Designing a minibinder against ribosomal protein uL16

The target is large ribosomal subunit protein uL16 from Fervidobacterium nodosum: MLMPKRVKYRKQHRGRTKGDAKGGALVMFGEYGLKALEPAWITAQQIEACRLAITRTLKKEGKLWIKIFPDKSYTKHPPETKLGKGKGNVEGWVAVVKPGKVMFEIGGVEEELAIKALEYAATKLPIKTKIVTRHHIGGEAV

The starting binder is a helical miniprotein of 76 residues: GKSVKELLKELIDKVKELKEAPPEEQEDVKSEIRTVGLMLILEIPKQMAKHPKDKGMQTFLQIVERYVMLVFKAIQ

Predicted structure:
């Protein structure tokens, strides 16, 4: 009576619901990820610095997924706008990152190498981060 | 390295490839699109700074930048 309903329905539903509540915080494609712990605007240059840090560390092993994209423009009148006349000129592009966002994922490499790559990438970012692992069947965290 | 025109052609070709890719290949193609798009977003301002008086180049680069952002939105 209760056993079939609880076992089938609750296990998959509850575990998924918890993961869904932190959906932006899950490693989806690789085995390891770099999670933001603070809000920030991450520039396209910072994203590239992270990409290079990871690819240099991994060399030709494994795979990198970039999960943040600099799709927000910003415009700012620089204090020295004597050369610029256009209000609203795009000064650059940023990715808006909230706490809990997994920004990069790595897969297909040993744990030690993945951690080294993500730690190096973290040095390029202006915020505190945490290395997390992919959830497995049964709701394994981090 | 690759010029903006070369990167743009590569981006367009990858977007076409994505439309016909089987489901198991789609994320790999998207990953390539994201990488080329990032390279474009970084290269465009460099080229704008190198050609400040070339109005045709400035307009072209702005159009490419907008296209990249539309592609990013479409493949999310």
């Amino acid at each position: 009576m209760l056993m079939p309903k609880r076992v089938k329905y609750r296990k998959q539903h509850r575990g998924r619901t918890k993961g869904d509540a932190k959906g932006g915080a899950l490693v989806m494609f690789g085995e390891y990820g770099l999670k933001a712990l603070e809000p920030a605007w991450i520039t396209a240059q910072q994203i590239e610095a992270c990409r290079l840090a990871i690819t240099r560390t991994l060399k030709k092993e494994g795979k990198l997924w970039i999960k943040i994209f600099p799709d927000k423009s910003y415009t700012k009148h620089p204090p020295e706008t004597k050369l610029g006349k256009g209000k609203g000129n795009v000064e650059g592009w940023v990715a808006v990152v909230k706490p809990g966002k997994v920004m990069f994922e790595i897969g297909g490499v040993e744990e030690e190498l993945a951690i080294k790559a993500l730690e190096y990438a973290a040095t390029k970012l202006p915020i505190k981060t945490k290395i997390v692992t992919r959830h497995h069947i049964g709701g394994e965290a981090v | 390295g690759k010029s903006v025109k070369e990167l743009l052609k590569e981006l367009i070709d990858k977007v076409k490839e994505l439309k016909e890719a089987p489901p198991e290949e789609q994320e790999d193609v998207k990953s390539e699109i994201r990488t080329v798009g990032l390279m474009l977003i970084l290269e465009i301002p460099k080229q704008m700074a190198k050609h400040p008086k070339d109005k045709g180049m400035q307009t072209f680069l702005q159009i490419v930048e907008r296209y990249v952002m539309l592609v990013f939105k479409a493949i999310q």

The site combines a target helix carrying A44, Q45, I47, E48 and R51, strands carrying K63 to I66 and W93, and loops carrying F29 and K67 to D71. It thus offers several aromatic rings interspersed with charged side chains. Every structure and every effect on binding described here is computed by a predictive model, not measured.

In the starting complex, binder helix 2 sets L38 against target A44, I47 and E48, and L42 against A44, Q45 and E48. Its E27, R34 and I41 meet target F29, F69 and W93, respectively. From binder helix 3, E65 touches and hydrogen-bonds to target W93, M69 lies against P70, D71 and W93, and F72 rests on F69. The binder's terminal Q76 hydrogen-bonds to target D71. All substitutions are in the binder, and each candidate is built from and compared with the current lead, initially the starting design.

1. E65L leaves predicted affinity about the same. The leucine in helix 3 still lies against target W93 but cannot form the glutamate's hydrogen bond. Elsewhere, binder D28 and S31 pick up contacts around target W65, while binder M69 leaves target P70 and Q76 loses its bond to D71. The hydrogen bond to W93 appears dispensable, or at least replaceable. The starting design remains the current lead.

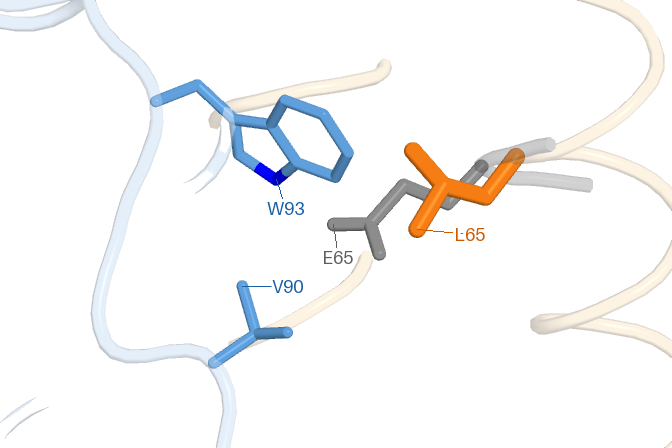
E65L beside target V90 and W93, with the old side chain in gray, the new one in orange and target residues in blue. Each close-up shows one of several predicted models, with close polar atoms joined by dashes; the text counts only contacts that most of the models share.

2. I41Y+M69W gives no clear predicted gain or loss. Binder Y41 keeps the isoleucine's contact with target W93 and extends to F69 and P70. Binder W69 gives up the methionine's contacts with P70 and W93, but stays against D71 and hydrogen-bonds to its backbone, while the bond from binder Q76 to D71 disappears. The larger rings seem to redistribute contact without improving it, and neither is kept.

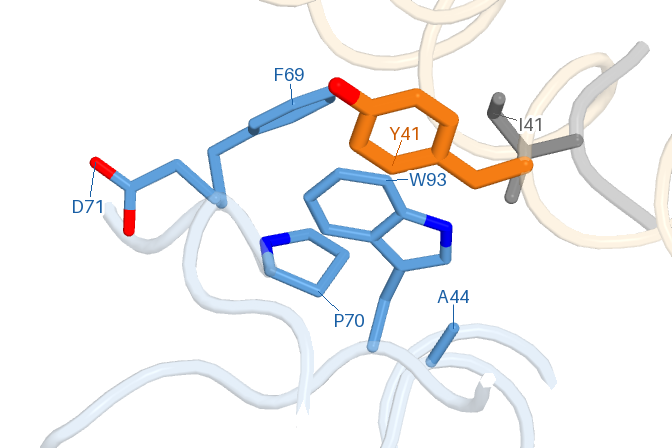
I41Y with target A44, F69, P70, D71 and W93.

3. M57I is level with the current lead by the score. Neither methionine nor isoleucine at this helix 3 position keeps a contact with the target, which may explain the indifference. Binder E10 gains a hydrogen bond to the backbone of target M3, and binder K14 approaches the similarly charged target R6, with no evident net effect. The substitution is dropped.

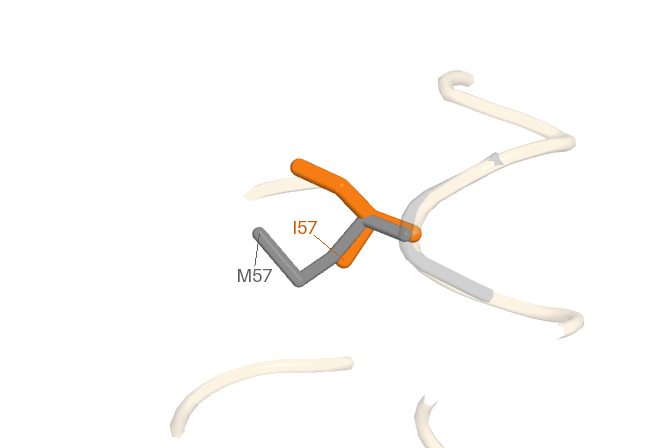
M57I, with the old binder overlaid on the new pose and no target residue near enough to draw.

4. L38Y+E65D is predicted to destabilize the complex severely. Binder L38 had fitted against target A44, I47 and E48, and E65 against W93, but now the binder cannot be placed reliably, so new contacts cannot be read. Tyrosine may be too bulky for the leucine's place, and aspartate has less reach than glutamate. This candidate cannot separate the two effects, and both substitutions are discarded.

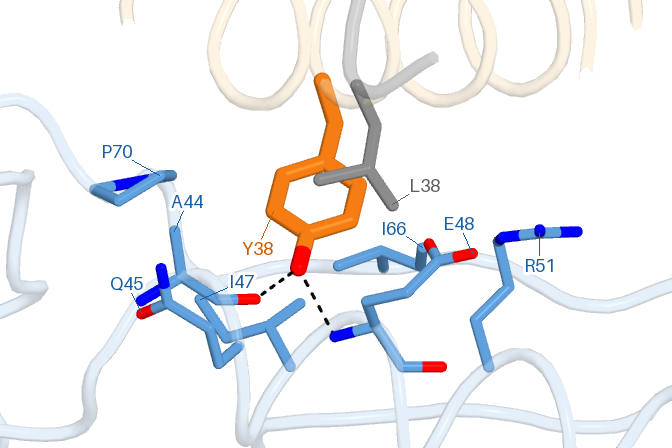
L38Y with target residues including A44, I47, E48, R51 and P70.

5. L8V has no appreciable effect on predicted affinity. This helix 1 position makes no lasting contact with the target before or after the side chain is shortened. Binder D28 and T35 gain contacts with target K63 and R51, while binder M69 and Q76 lose theirs with P70 and D71, apparently an even exchange. The current lead stands.

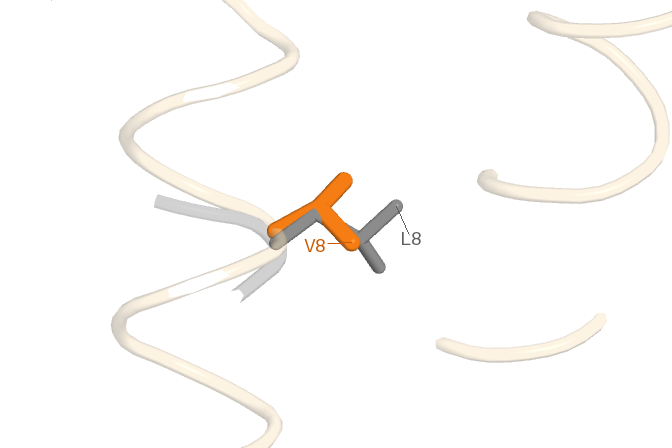
L8V, with no target residue close enough to be shown.

6. With M69K, predicted affinity is lower. The lysine still touches target W93 and forms a hydrogen bond to S73, but the methionine's contacts with P70 and D71 are gone. A new salt bridge between binder E24 and target K11 does not rescue the candidate. A plausible reading is that this largely nonpolar patch suits an uncharged side chain better than a charged one, so methionine stays.

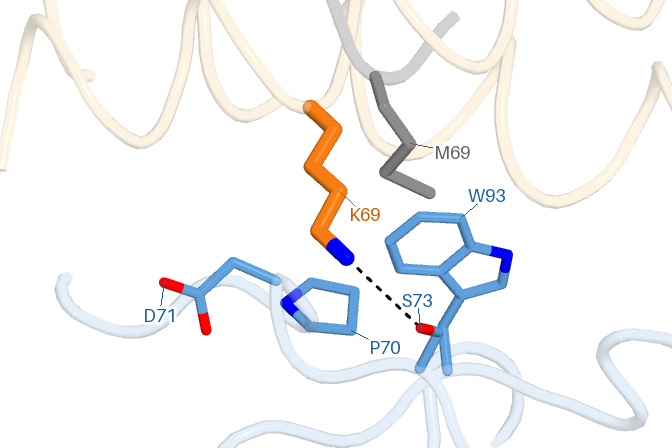
M69K with target P70, D71, S73 and W93.

7. K5P+M39L is expected to enhance affinity, and it becomes the current lead. Binder position 5, in helix 1, has no persistent target contact as either residue. In helix 2, M39 only grazes target R51, and L39 only grazes E48 and R51. Binder D28 and T35 gain contacts with target K63 and R51, and M69 leaves P70, but those changes also occur in candidate 5 without benefit. The contacts therefore do not explain the gain. Proline might steady the start of helix 1, or leucine might seat helix 2 better, but neither can be credited alone.

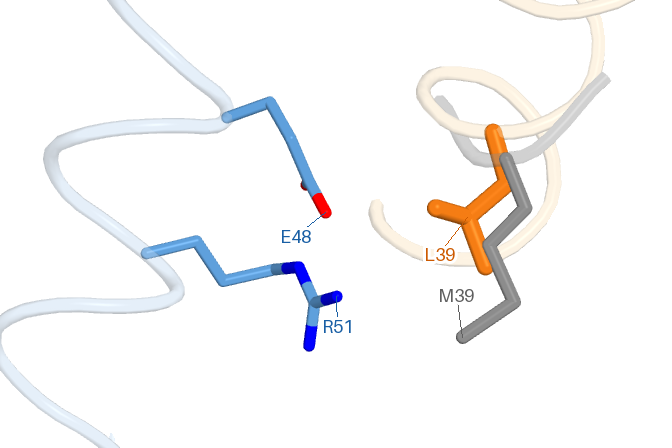
M39L beside target E48 and R51.

8. M48K+M57E is neither superior nor inferior by the score. Two methionines, in binder helices 2 and 3, become charged residues, and neither position engages the target before or after. Binder F72 loses its contact with target F69 at no evident cost. Charge seems tolerated at these positions away from the interface, but the pair is not carried forward.

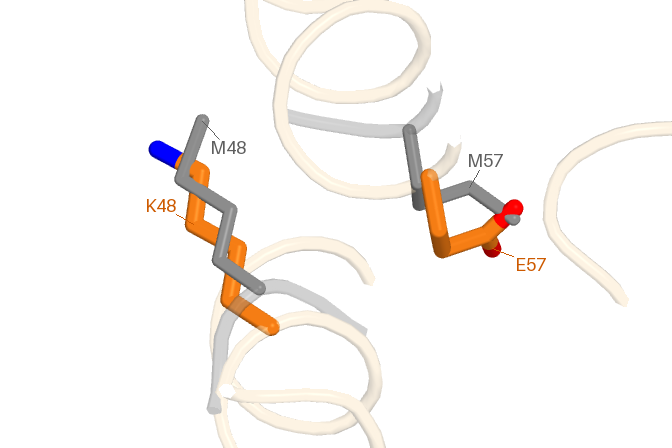
M48K+M57E, with no target residue within drawing distance.

9. S31V+L38Y brings a large predicted loss. In the current lead, binder S31 rests on target W65, and L38 on A44, I47, E48 and P70. The candidate adopts a different pose, with V31 against target Y120 and Y38 against I115, E119 and I131, where it also bonds to the backbone. Both candidates containing L38Y thus fail to hold the original pose, which suggests that the ring does not fit against the target helix. The substitution is never tested alone, however, and S31V may contribute. Neither is retained.

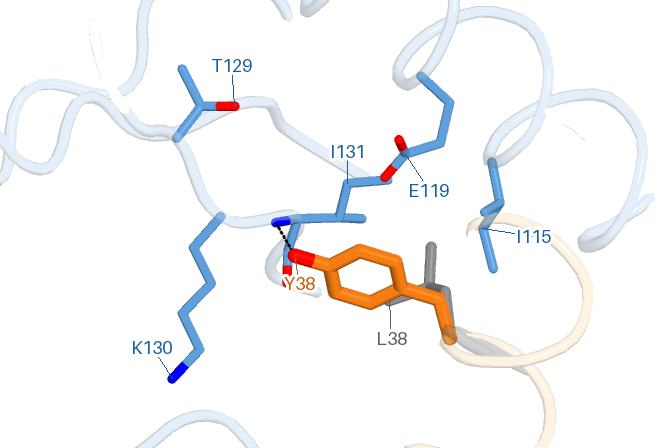
L38Y, with the old binder overlaid on the new pose, near target I115, E119, T129, K130 and I131.

10. E27Y+R34Y is probably inferior by the score. In helix 2, Y27 keeps the contact with target F29 and adds W65. Where R34 touched target F69, Y34 spreads over I66, I68, F69 and P70 and hydrogen-bonds to the I68 backbone. Meanwhile binder L38 loses P70 and binder F72 loses F69, so the new ring may be taking surface from its neighbors. More contact at the substituted positions need not mean a better interface, and the current lead is unchanged.

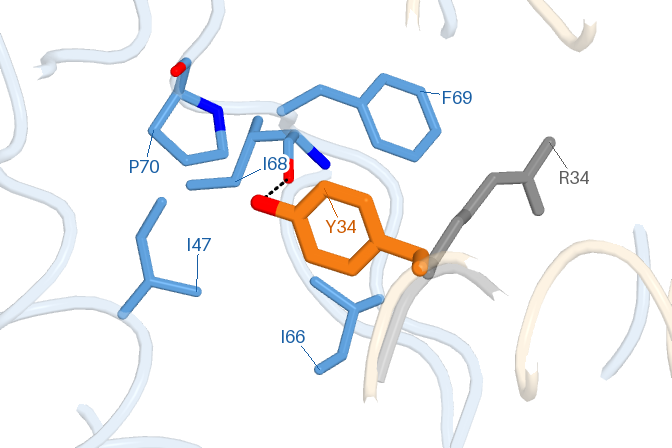
R34Y with target I47, I66, I68, F69 and P70.

11. E27I is expected to reduce affinity. Like the tyrosine before it, isoleucine touches target W65 as well as F29. Binder R34 loses its contact with target F69, although binder I41 gains one there and F72 reaches D71. A hydrophobic residue beside two rings looks attractive, so the local contacts do not account for the loss. The glutamate may help position this part of helix 2, and it is kept.

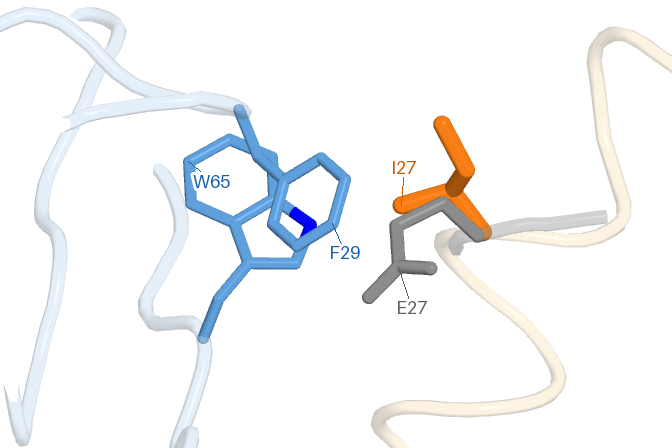
E27I beside target F29 and W65.

12. E27I+F72D leaves predicted affinity essentially unchanged. Here I27 touches only target F29, as the glutamate did. Binder D72 trades the phenylalanine's contact with target F69 for one with D71, bringing two negative charges together. Binder Q58 gains a hydrogen bond to target N89, while E65 loses its bond to W93 and M69 leaves D71 and W93. Because E27I alone is a predicted loss, F72D appears to compensate despite the like charges, for reasons the contacts leave unclear. The pair is not adopted.

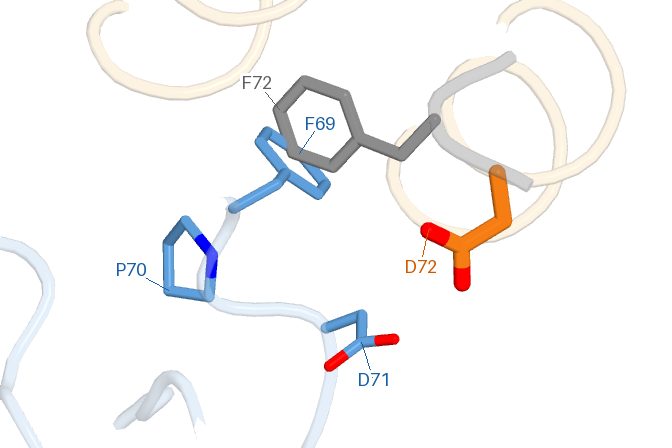
F72D with target F69, P70 and D71.

13. For S31F, predicted affinity is much lower. The small serine in helix 2 lay against target W65, whereas phenylalanine touches F29, W65 and K67, and the pose shifts. Binder D28, T35 and L38 lose their contacts with target K63, R51 and A44, respectively. The ring probably acts as a wedge, gaining local contact while displacing the rest of the helix. Serine stays.

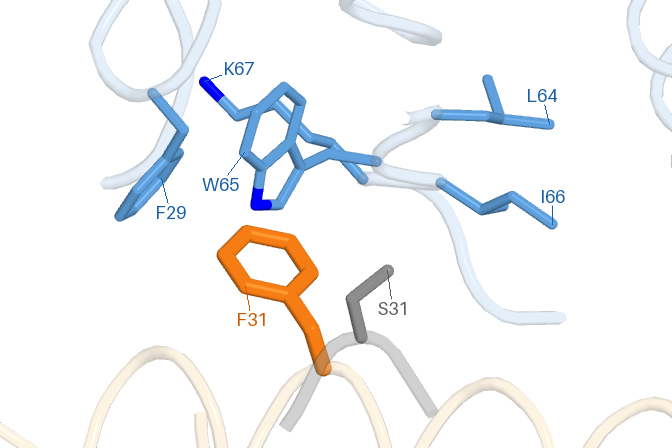
S31F among target F29, L64, W65, I66 and K67.

14. D28T yields a slight predicted gain and becomes the current lead. The aspartate in helix 2 lay against target K63, whereas threonine only brushes K63 and W65, so added contact is not the explanation. A neutral side chain with a methyl group may sit more comfortably near the tryptophan, though so small an effect supports only a tentative reading.

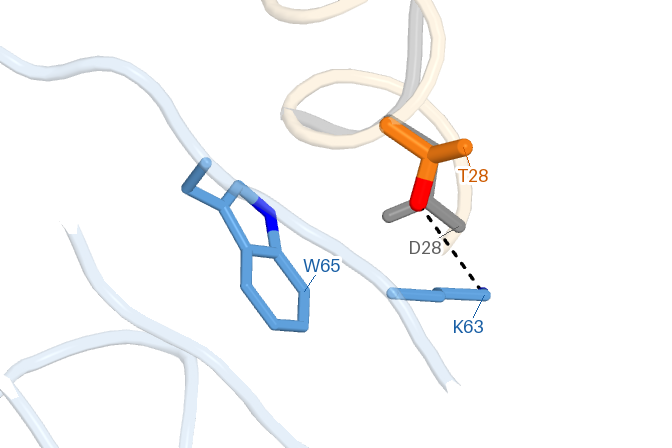
D28T beside target K63 and W65.

15. F72H is predicted to stabilize the complex greatly, and it takes over as the current lead. The histidine in helix 3 preserves the phenylalanine's contact with target F69 and also touches and hydrogen-bonds to D71. Binder S31 loses a hydrogen bond to the backbone of target L64. Histidine likely suits this position because it serves two neighbors, offering a flat ring to F69 and a hydrogen-bond donor to D71. Phenylalanine supplies only the ring, and aspartate neither.

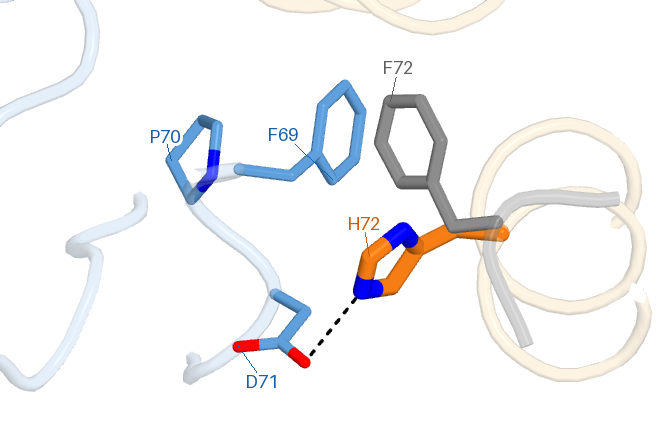
F72H with target F69, P70 and D71.

The best design overall is candidate 15, which carries K5P+D28T+M39L+F72H and has much higher predicted affinity than the starting binder.

Its sequence is: GKSVPELLKELIDKVKELKEAPPEEQETVKSEIRTVGLLLILEIPKQMAKHPKDKGMQTFLQIVERYVMLVHKAIQ

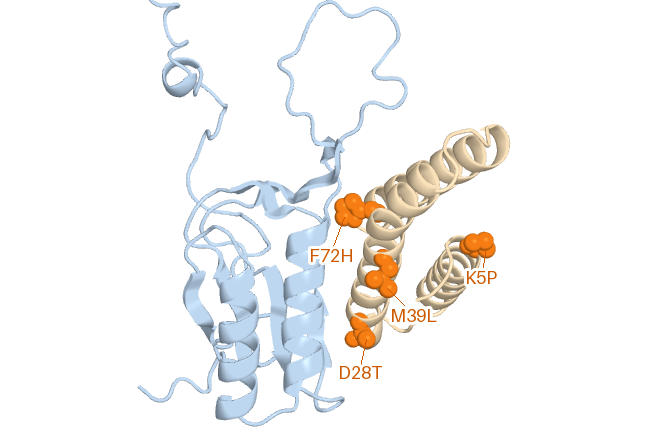
The whole final complex, with the target in pale blue, the binder in pale orange and the side chains that differ from the start as orange spheres.

The predictions favor a binder that spans this site with two helices, as in the confidently modelled final interface. On helix 2, aliphatic L38 and L42 cover the target helix around A44 and E48, I41 meets W93, and T35 meets R51. Small polar residues appear to suit the target strand: binder T28 now touches K63 and hydrogen-bonds to W65, while S31 rests on W65 and bonds to the I66 backbone. Binder R34 bonds to that same backbone and touches target F69, and glutamate remains the preferred residue at binder position 27, beside target F29.

On helix 3, the clearest preference is for histidine at position 72, a ring that can lie on target F69 while bonding to D71. Binder V68 adds contact with F69, and an uncharged M69 covers F69, D71 and W93. Position 65 touches target W93 and accepts leucine about as well as glutamate.

The predictions argue against a bulky ring at binder position 31, lysine at 69, isoleucine alone at 27 and, on evidence from paired substitutions only, tyrosine at 38. Substitutions away from the interface mostly change little, and K5P+M39L is supported only as a pair. Overall, they favor side chains that fit the existing pose and match their neighbors' chemistry over larger ones that merely touch more of the target.